User: The target is an archaeal anthranilate synthase, possibly a single domain of it: MTLRILLIDNYDSFVYNIAQYLGEMGADVIVERNDSPALDAHFGSVDGYVISPGPGHPRESGRSLDVISNHGFGRPVLGVCLGHQAIGMVHGGTITRAPQVVHGKVSRISHSSDALFDNVPSPFSATRYHSLIVSREGLPESLEVIAQLDTGEVMALKVGGHRTYGVQFHPESVMTSHGRTILSNFLEMCKR

The starting binder is a nanobody, numbered sequentially along its chain: EVQLVESGGGLVRAGGSLRLSCAASLRSPDEKINASGWFRQDPGKEREFVAAIFWETGTTSYPDSVKGRFTISKDNARNAVYLQMNNLKPEDTAVYYCAVEVLLNGGWIYRDYWGQGTQVTVSS

Computed backbone of the complex, before any changes:
């Protein structure tokens, strides 16, 4: 069985690394820019959605917001970096500036043993590139924190009642330990 | 096309030092290294992060298990990354792999490259 995954490209250099890893795991990956008219043909007709990293504020992530607002049309959603922030924002989280701009760093991340992190040690090391975060302050109960830094900074979220996940770190980075395992766990969710 | 050559492994007594090297053979002047790192692996286990350096900023990262003992550095002219390993412990015994993240096509595509690994053995 070949899973079809729509990867929405928010104009990011890492998008094809994500596509490569998913493809190596046997998925049929469809890559479309967040403003592509081709997106309408795929909405509601794939097994899962990945929302790529990207520059700027998640409010400007184009049609990525449609996938999030529609809860992946009943299919799993994984948002990476900007995509994580978009998930947080749409579901009532506050987007703020990070205490310091993270311009490439490997950090220690602890997680809550969610299915996304099956067979992933806690803590693990992951690459971060970001100037924005989803604030922990005032986080709605519908947004479950499933991974964080030692300081409490949110590194992964799950939307209650839906198979919608965000990760602030980059599982597609070679410097992220167990990044392939995390992506594989997402694909397992797409199988139902 | 990008090739990585690792060297510097070997056998050393506890408390000793080793320096690992990893040189990248880039295909063209438009290619440049974004980040480099070292990982290590015991037989039957997954690779463990050891050190990273981001080339534009010089930012380095280490897990607590090696912090203060290991130092990652780079040489822009040689497209090389090094791992200076001091005060080695038997627990540091592993195959060490170099990983390099290269910007291709004028910075539009990242590609990951891995070395073939070099054995480090620390005896009591």
């Amino acid at each position: 069985m070949t899973l079809r995954i729509l990867l929405i490209d928010n104009y990011d250099s890492f998008v094809y690394n994500i596509a490569q890893y998913l493809g190596e795991m046997g998925a049929d990956v469809i890559v479309e820019r967040n403003d592509s008219p081709a997106l309408d043909a795929h909405f509601g007709s794939v097994d899962g959605y990945v929302i790529s990293p990207g520059p700027g504020h998640p409010r400007e992530s184009g049609r990525s917001l449609d996938v999030i607002s529609n809860h992946g049309f009943g299919r799993p959603v994984l948002g990476v970096c900007l995509g994580h922030q978009a998930i947080g924002m749409v579901h009532g989280g506050t987007i703020t500036r990070a205490p310091q701009v993270v311009h490439g760093k490997v950090s220690r991340i602890s997680h809550s043993s969610d299915a996304l992190f099956d067979n992933v040690p806690s803590p693990f090391s992951a690459t971060r590139y970001h100037s924005l975060i989803v604030s922990r302050e005032g986080l709605p109960e519908s947004l479950e924190v499933i991974a964080q830094l030692d300081t409490g900074e949110v590194m992964a979220l799950k939307v209650g009642g839906h198979r919608t996940y965000g990760v602030q770190f980059h599982p597609e980075s070679v410097m992220t330990s167990h990044g392939r395992t995390i992506l594989s766990n997402f694909l397992e969710m797409c199988k139902r | 096309e990008v090739q990585l050559v690792e060297s510097g492994g070997g056998l050393v007594r506890a408390g000793g030092s080793l320096r690992l090297s990893c040189a990248a053979s880039l295909r063209s002047p438009d290619e440049k290294i974004n980040a480099s790192g070292w990982f290590r692996q015991d037989p039957g286990k997954e690779r463990e992060f050891v050190a990273a350096i981001f080339w534009e900023t010089g930012t380095t990262s280490y897990p607590d298990s090696v912090k203060g003992r290991f130092t990652i550095s780079k040489d822009n002219a040689r497209n090389a990354v090094y791992l200076q390993m001091n005060n080695l412990k038997p627990e540091d015994t592993a195959v060490y792999y170099c990983a390099v993240e290269v910007l291709l096509n004028g910075g539009w595509i990242y590609r990951d490259y891995w070395g073939q690994g070099t054995q480090v053995t620390v005896s009591s």

Where does it sit?

Advisor: The structures here are computed, not measured, so every effect on binding is a prediction. The nanobody covers target residues around Phe14 and Tyr21, strands carrying Val106 and Tyr129, and a loop containing Val174 and Met175. Its CDR2 and framework residue Phe49 meet the strands, CDR3 reaches Phe14, Tyr21 and Val174, and framework residues Phe39 and Trp114 lie against the loop. This design is the current lead, the reference for each mutant until one improves on it.

User: What does p.Tyr110His do in the binder's CDR3?

Advisor: The modelled interaction is essentially unchanged. Histidine keeps tyrosine's contact with target Ser13 and Phe14 and adds a hydrogen bond to Ser13, without a clear benefit. The current lead stays.

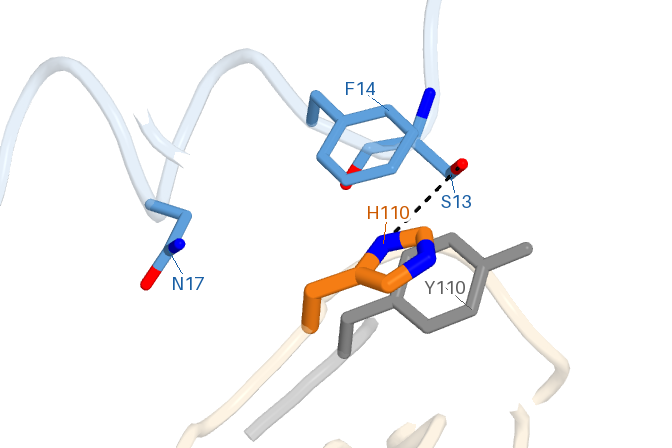
Binder p.Tyr110His beside target Ser13, Phe14 and Asn17, with the old side chain gray, the new one orange and target residues blue. Dashes in these pictures mark polar contacts in a single prediction; some don't hold up in repeat predictions, and the text doesn't count them.

User: And p.Gly37Asn, in CDR1?

Advisor: It is predicted to weaken binding sharply. Glycine only grazes target Met175, and the mutant has no reliable docked position. There may be too little room for a side chain.

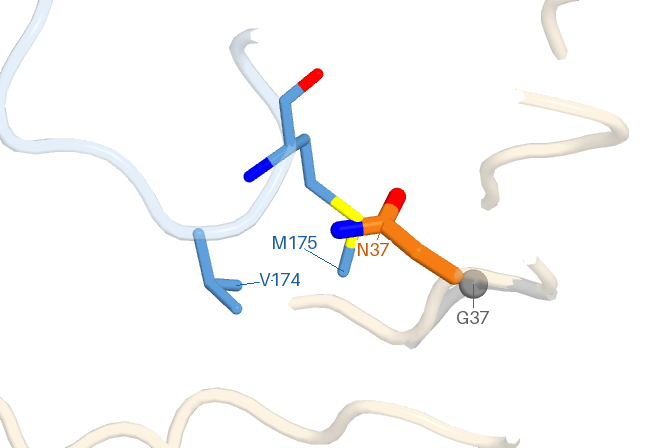
Binder p.Gly37Asn, overlaid on the current lead's pose, near target Val174 and Met175.

User: What about p.Phe54Ser/p.Thr57His/p.Trp108Gln?

Advisor: The modelled interaction gets much weaker, and the complex is uncertain. Binder Thr57 and Trp108 are peripheral, whereas Phe54 in CDR2 lies across target Gly104, Lys105, Val106, Thr127 and Tyr129. Losing that ring is a plausible cause, though it is not isolated.

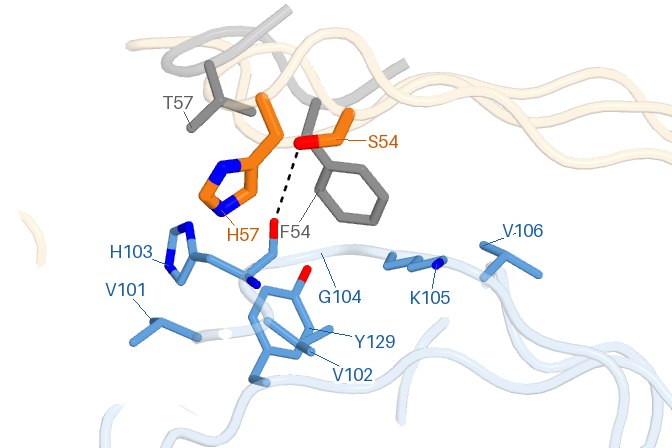
Binder p.Phe54Ser/p.Thr57His near target His103, Gly104, Lys105, Val106 and Tyr129.

User: How does p.Gly107Ser/p.Tyr110Val/p.Asp112Lys fare?

Advisor: These CDR3 mutations are predicted to weaken binding. Ser107 loses glycine's faint contact with target Ser13, and Val110 meets target Phe14 and Asn17. Lys112 keeps aspartate's hydrogen bond to target Tyr21 and adds one to the Glu172 backbone, while binder Glu101 gains bonds to target Ser173 and Val174. These contacts do not explain the decline.

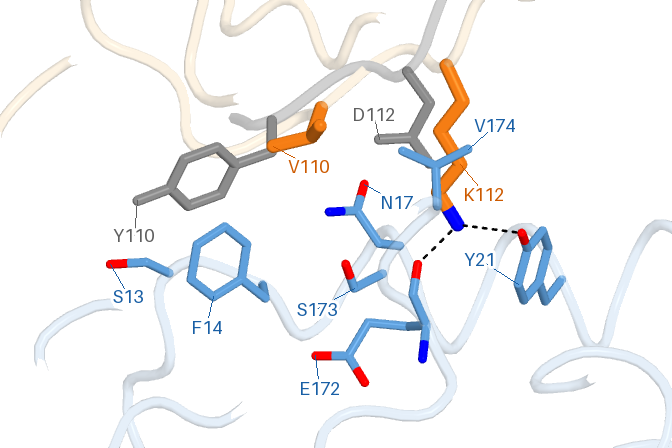
Binder p.Tyr110Val/p.Asp112Lys near target Phe14, Asn17, Tyr21 and Glu172.

User: What happens with p.Gly37Asn/p.Thr57Ser/p.Tyr110Lys?

Advisor: Predicted binding is far weaker, with no dependable pose. Asn37 does this alone, so little can be learned about Ser57 or about replacing the ring beside target Phe14 with lysine.

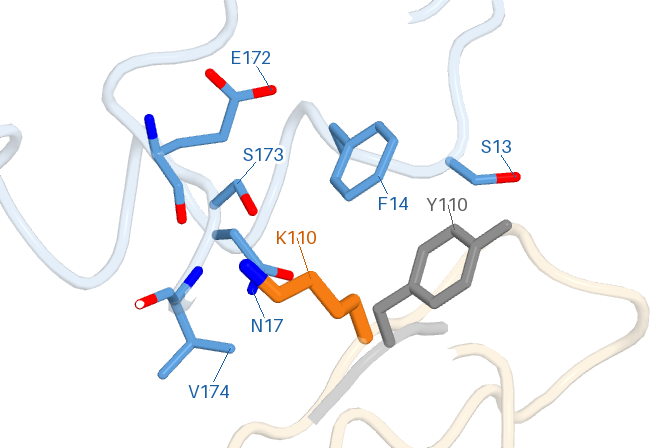
Binder p.Tyr110Lys, overlaid on the current lead's pose, near target Ser13, Phe14 and Asn17.

User: And p.Ile109Arg, in CDR3?

Advisor: The modelled interaction gets stronger, making this mutant the current lead. Isoleucine has no lasting target contact, but arginine rests against target Tyr16; its length and flat, charged tip suit an aromatic neighbor. Binder Glu101 also hydrogen-bonds to target Ser173 and the Val174 backbone, suggesting that CDR3 settles differently.

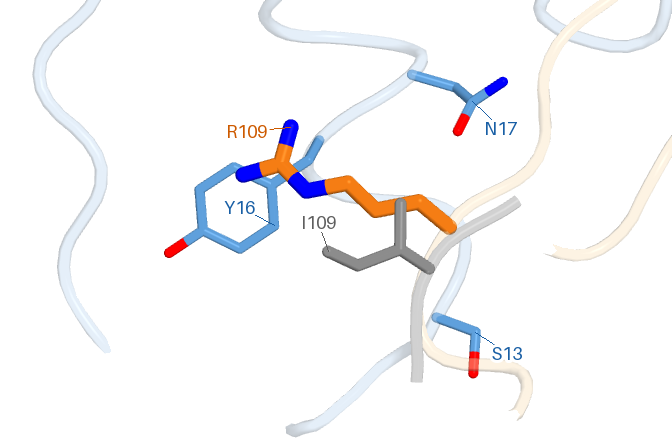
Binder p.Ile109Arg beside target Ser13, Tyr16 and Asn17.

User: What does p.Trp108His/p.Asp112Ile do?

Advisor: It is predicted to weaken binding greatly. His108, like tryptophan, only brushes target Ser13. Ile112 still touches target Val174 but cannot make aspartate's hydrogen bond to target Tyr21, which may account for the loss, although both positions change together.

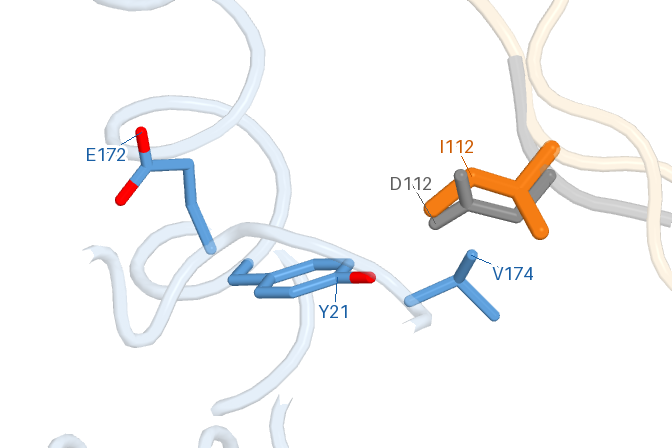
Binder p.Asp112Ile near target Tyr21, Glu172 and Val174.

User: How about p.Thr57Phe/p.Glu101Arg?

Advisor: Much weaker binding is predicted, and the binder cannot be placed with confidence. Thr57 hardly reaches target His103, but Glu101 accepts hydrogen bonds from the target's Ser173–Val174 segment. Arginine's side chain is a donor and a poor substitute, though the bulky Phe57 could also contribute.

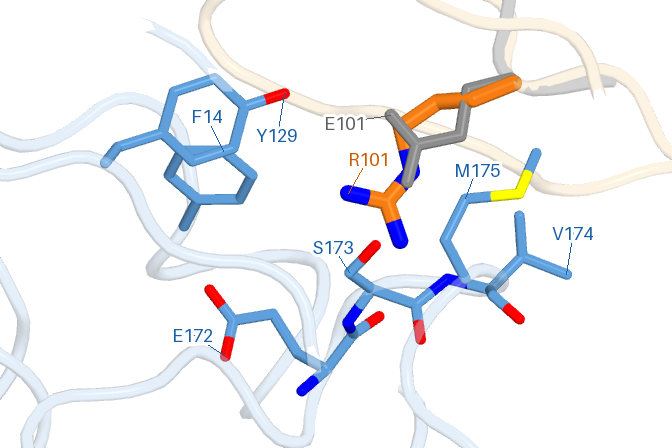
Binder p.Glu101Arg, overlaid on the current lead's pose, near target Glu172, Ser173 and Val174.

User: And the aromatic exchange p.Phe54Tyr/p.Tyr110Phe?

Advisor: The modelled interaction gets considerably weaker. Tyr54 gains a hydrogen bond to target Thr127 but loses contact with Val106. In the current lead, Tyr110 meets target Phe14 and bonds to Asn17 through its backbone; Phe110 lies against Ser13 and Phe14 instead. Binder Glu101 also lets go of target Val174. Moving a hydroxyl between rings apparently disturbs several contacts, and neither mutation can be singled out.

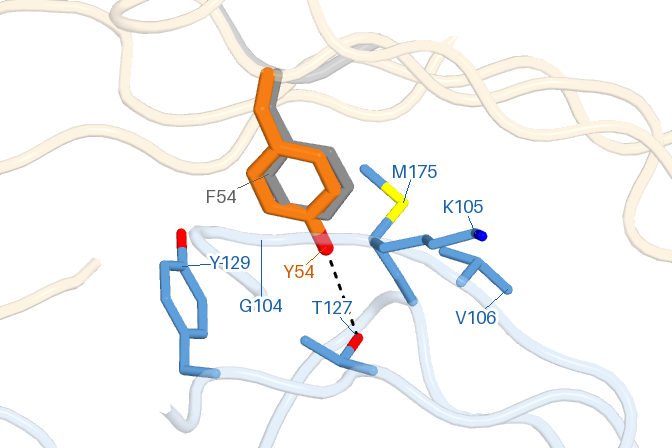
Binder p.Phe54Tyr near target Gly104, Lys105, Val106, Thr127 and Tyr129.

User: What comes of p.Ala52Val/p.Arg109Met?

Advisor: Predicted binding weakens steeply, leaving no trustworthy pose. The mutant removes the arginine beside target Tyr16 and enlarges a CDR2 alanine that skims target Val106. Lost contact, crowding or both could be responsible.

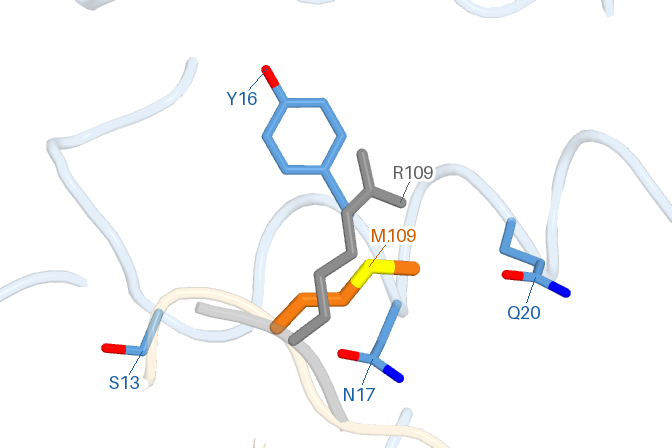
Binder p.Arg109Met near target Ser13, Tyr16, Asn17 and Gln20.

User: And p.Trp108Arg/p.Tyr110Ile?

Advisor: This pair is predicted to strengthen binding, and it is carried forward into the current lead. The contacts offer no clear reason: Arg108 is as marginal to target Ser13 as tryptophan, and Ile110 keeps target Phe14 while losing Asn17. Position 110 evidently need not be aromatic.

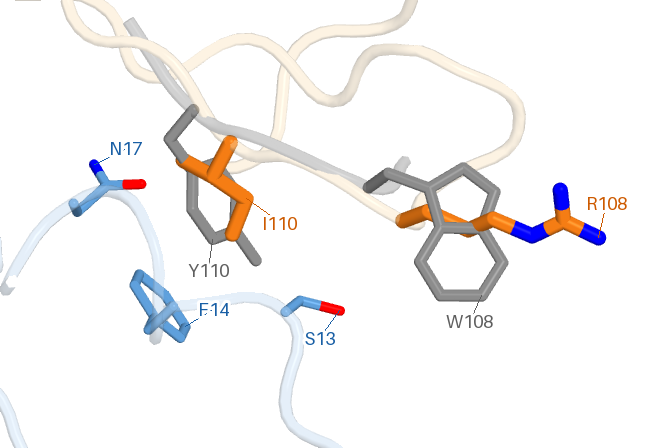
Binder p.Trp108Arg/p.Tyr110Ile beside target Ser13, Phe14 and Asn17.

User: What about p.Asn34His/p.Gly107Gln/p.Ile110His?

Advisor: The modelled interaction gets stronger, and all these mutations join the current lead. His34 in CDR1 keeps asparagine's hydrogen bond to target Tyr129 and now rests against Tyr129 and Phe14. His110 keeps target Phe14 and bonds to Asn17 through both backbone and side chain. Histidine's polar ring suits such mixed aromatic and polar surroundings.

Gln107 loses glycine's backbone bond to target Ser13 and only skims Tyr16. Meanwhile, binder Leu103 reaches target Phe14, and binder Arg108 gains a salt bridge to target Asp9 and a bond to the Asp12 backbone. The credit belongs to the combination.

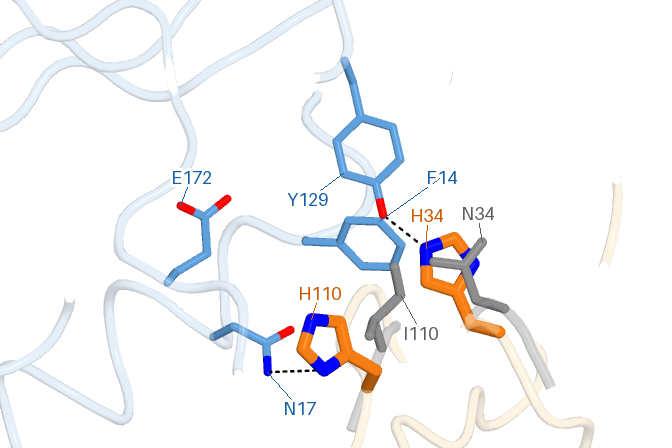
Binder p.Asn34His/p.Ile110His near target Phe14, Asn17, Tyr129 and Glu172.

User: What does p.Asp112Gly do?

Advisor: It is predicted to weaken binding. Glycine loses the hydrogen bond to target Tyr21 and most contact with Val174. Binder Arg108 also loses its hold on target Tyr16, so the aspartate may help position the rest of CDR3.

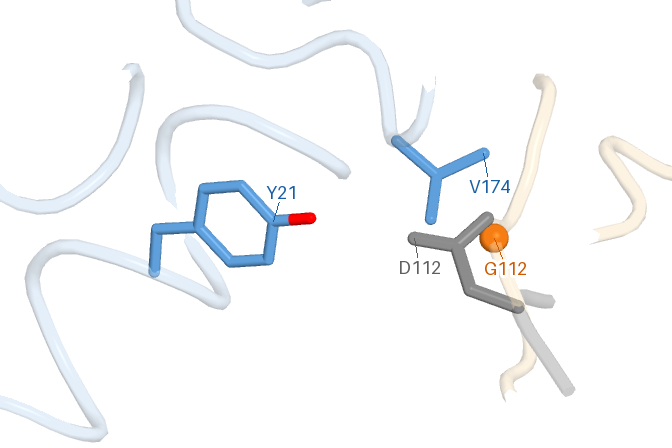
Binder p.Asp112Gly beside target Tyr21 and Val174.

User: And p.Gly37Ser?

Advisor: The modelled interaction gets weaker. Serine presses on target Met175 where glycine only grazes it, and binder Ala35 and Phe54 now touch Met175 too. More contact need not mean a better fit; as with asparagine, space may be short.

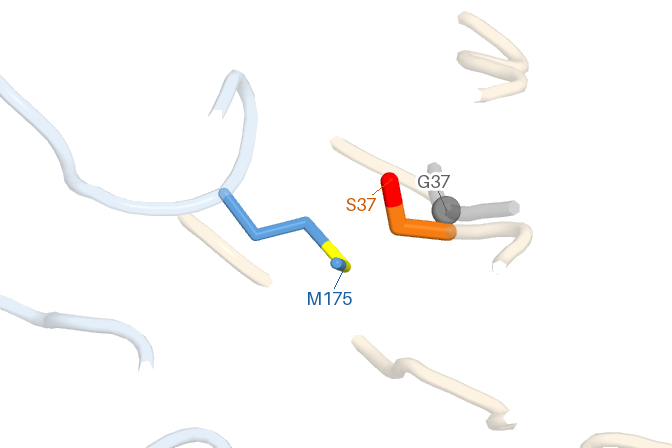
Binder p.Gly37Ser beside target Met175.

User: How does p.Ser61Tyr, in CDR2, fare?

Advisor: Predicted binding becomes much weaker, with no convincing complex. Serine nestles against target Val106 and hydrogen-bonds to its backbone. Tyrosine has a hydroxyl too, but probably holds it too far out, on a ring too large for the spot.

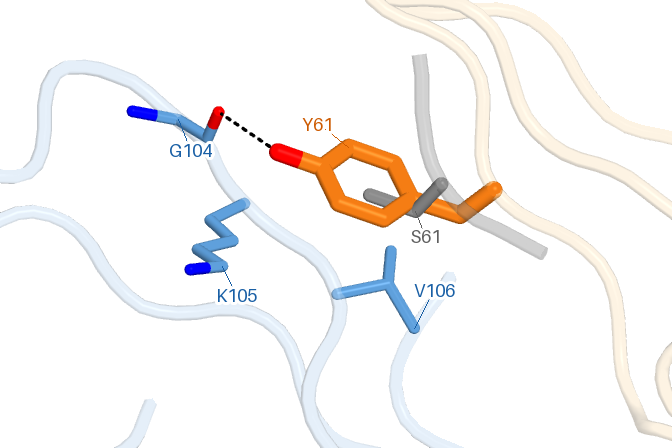
Binder p.Ser61Tyr near target Gly104, Lys105 and Val106.

User: And p.Asp112Tyr?

Advisor: This is predicted to weaken binding substantially. The ring lies against target Tyr21 and Val174, but the hydrogen bond to Tyr21 disappears, and binder His34 loses target Phe14. Nonpolar contact seems a poor replacement. The bond may not be the whole story, since the Lys112 mutant keeps it and still falls behind.

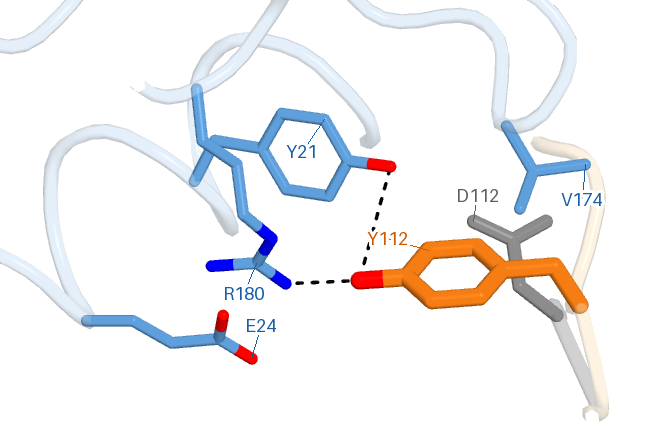
Binder p.Asp112Tyr near target Tyr21, Glu24, Val174 and Arg180.

User: What happens with p.Gly37Val/p.Arg108Thr?

Advisor: The modelled interaction gets far weaker, and no pose is reliable. Threonine is too short and uncharged to reproduce Arg108's salt bridge with target Asp9, while valine adds bulk beside target Met175. Either could explain the result.

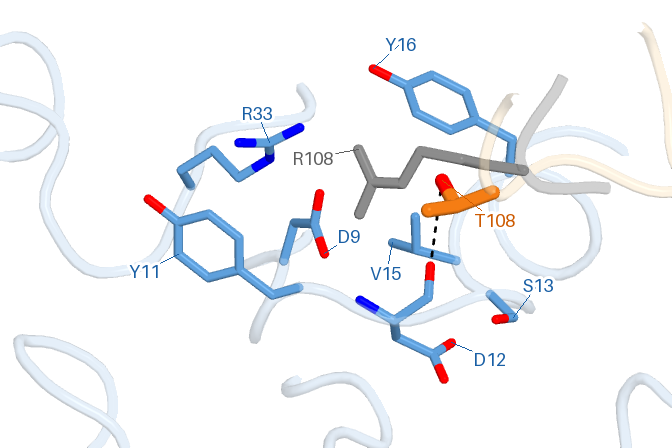
Binder p.Arg108Thr near target Asp9, Asp12, Tyr16 and Arg33.

User: Which design is best overall?

Advisor: The current lead, carrying p.Asn34His/p.Gly107Gln/p.Trp108Arg/p.Ile109Arg/p.Tyr110His, has a confidently modelled interface and is predicted to bind far more strongly than the start.

Its sequence is: EVQLVESGGGLVRAGGSLRLSCAASLRSPDEKIHASGWFRQDPGKEREFVAAIFWETGTTSYPDSVKGRFTISKDNARNAVYLQMNNLKPEDTAVYYCAVEVLLNGQRRHRDYWGQGTQVTVSS

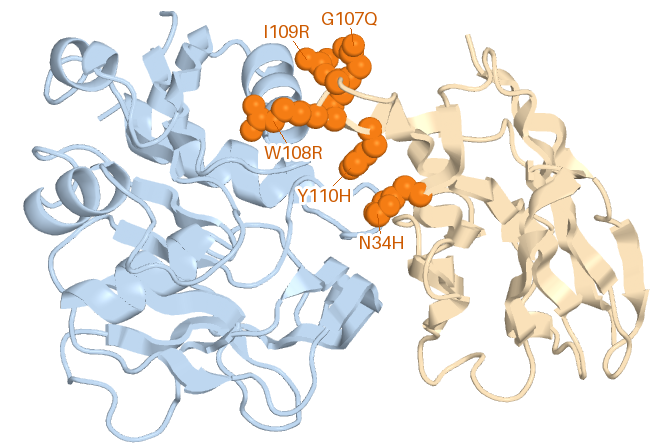
The whole final complex, with the target pale blue, the binder pale orange and side chains that differ from the start as orange spheres.

User: What does this target want from a binder?

Advisor: At the target's strands, the predictions favor binder Phe54 across Gly104–Val106, Thr127 and Tyr129, with Phe49 and a small hydrogen-bonding Ser61 against Val106. At the target's Ser173–Met175 loop, they favor an acceptor such as binder Glu101, with nonpolar support from Phe39, Ala99 and Trp114. Binder Asp112 links that loop to target Tyr21.

Around target Phe14, they favor polar rings at binder positions 34 and 110, bonding to target Tyr129 and Asn17, although His110 alone brings no gain in the starting design. Long, positive side chains suit binder positions 108 and 109, reaching target Asp9 and Tyr16 despite the like charge of target Arg33. Only Arg109 shows its predicted benefit as a lone mutation.

The predictions disfavor anything larger than glycine at binder position 37, a bulky ring at 61, and trading the polar contact at 112 for hydrophobic bulk or no side chain.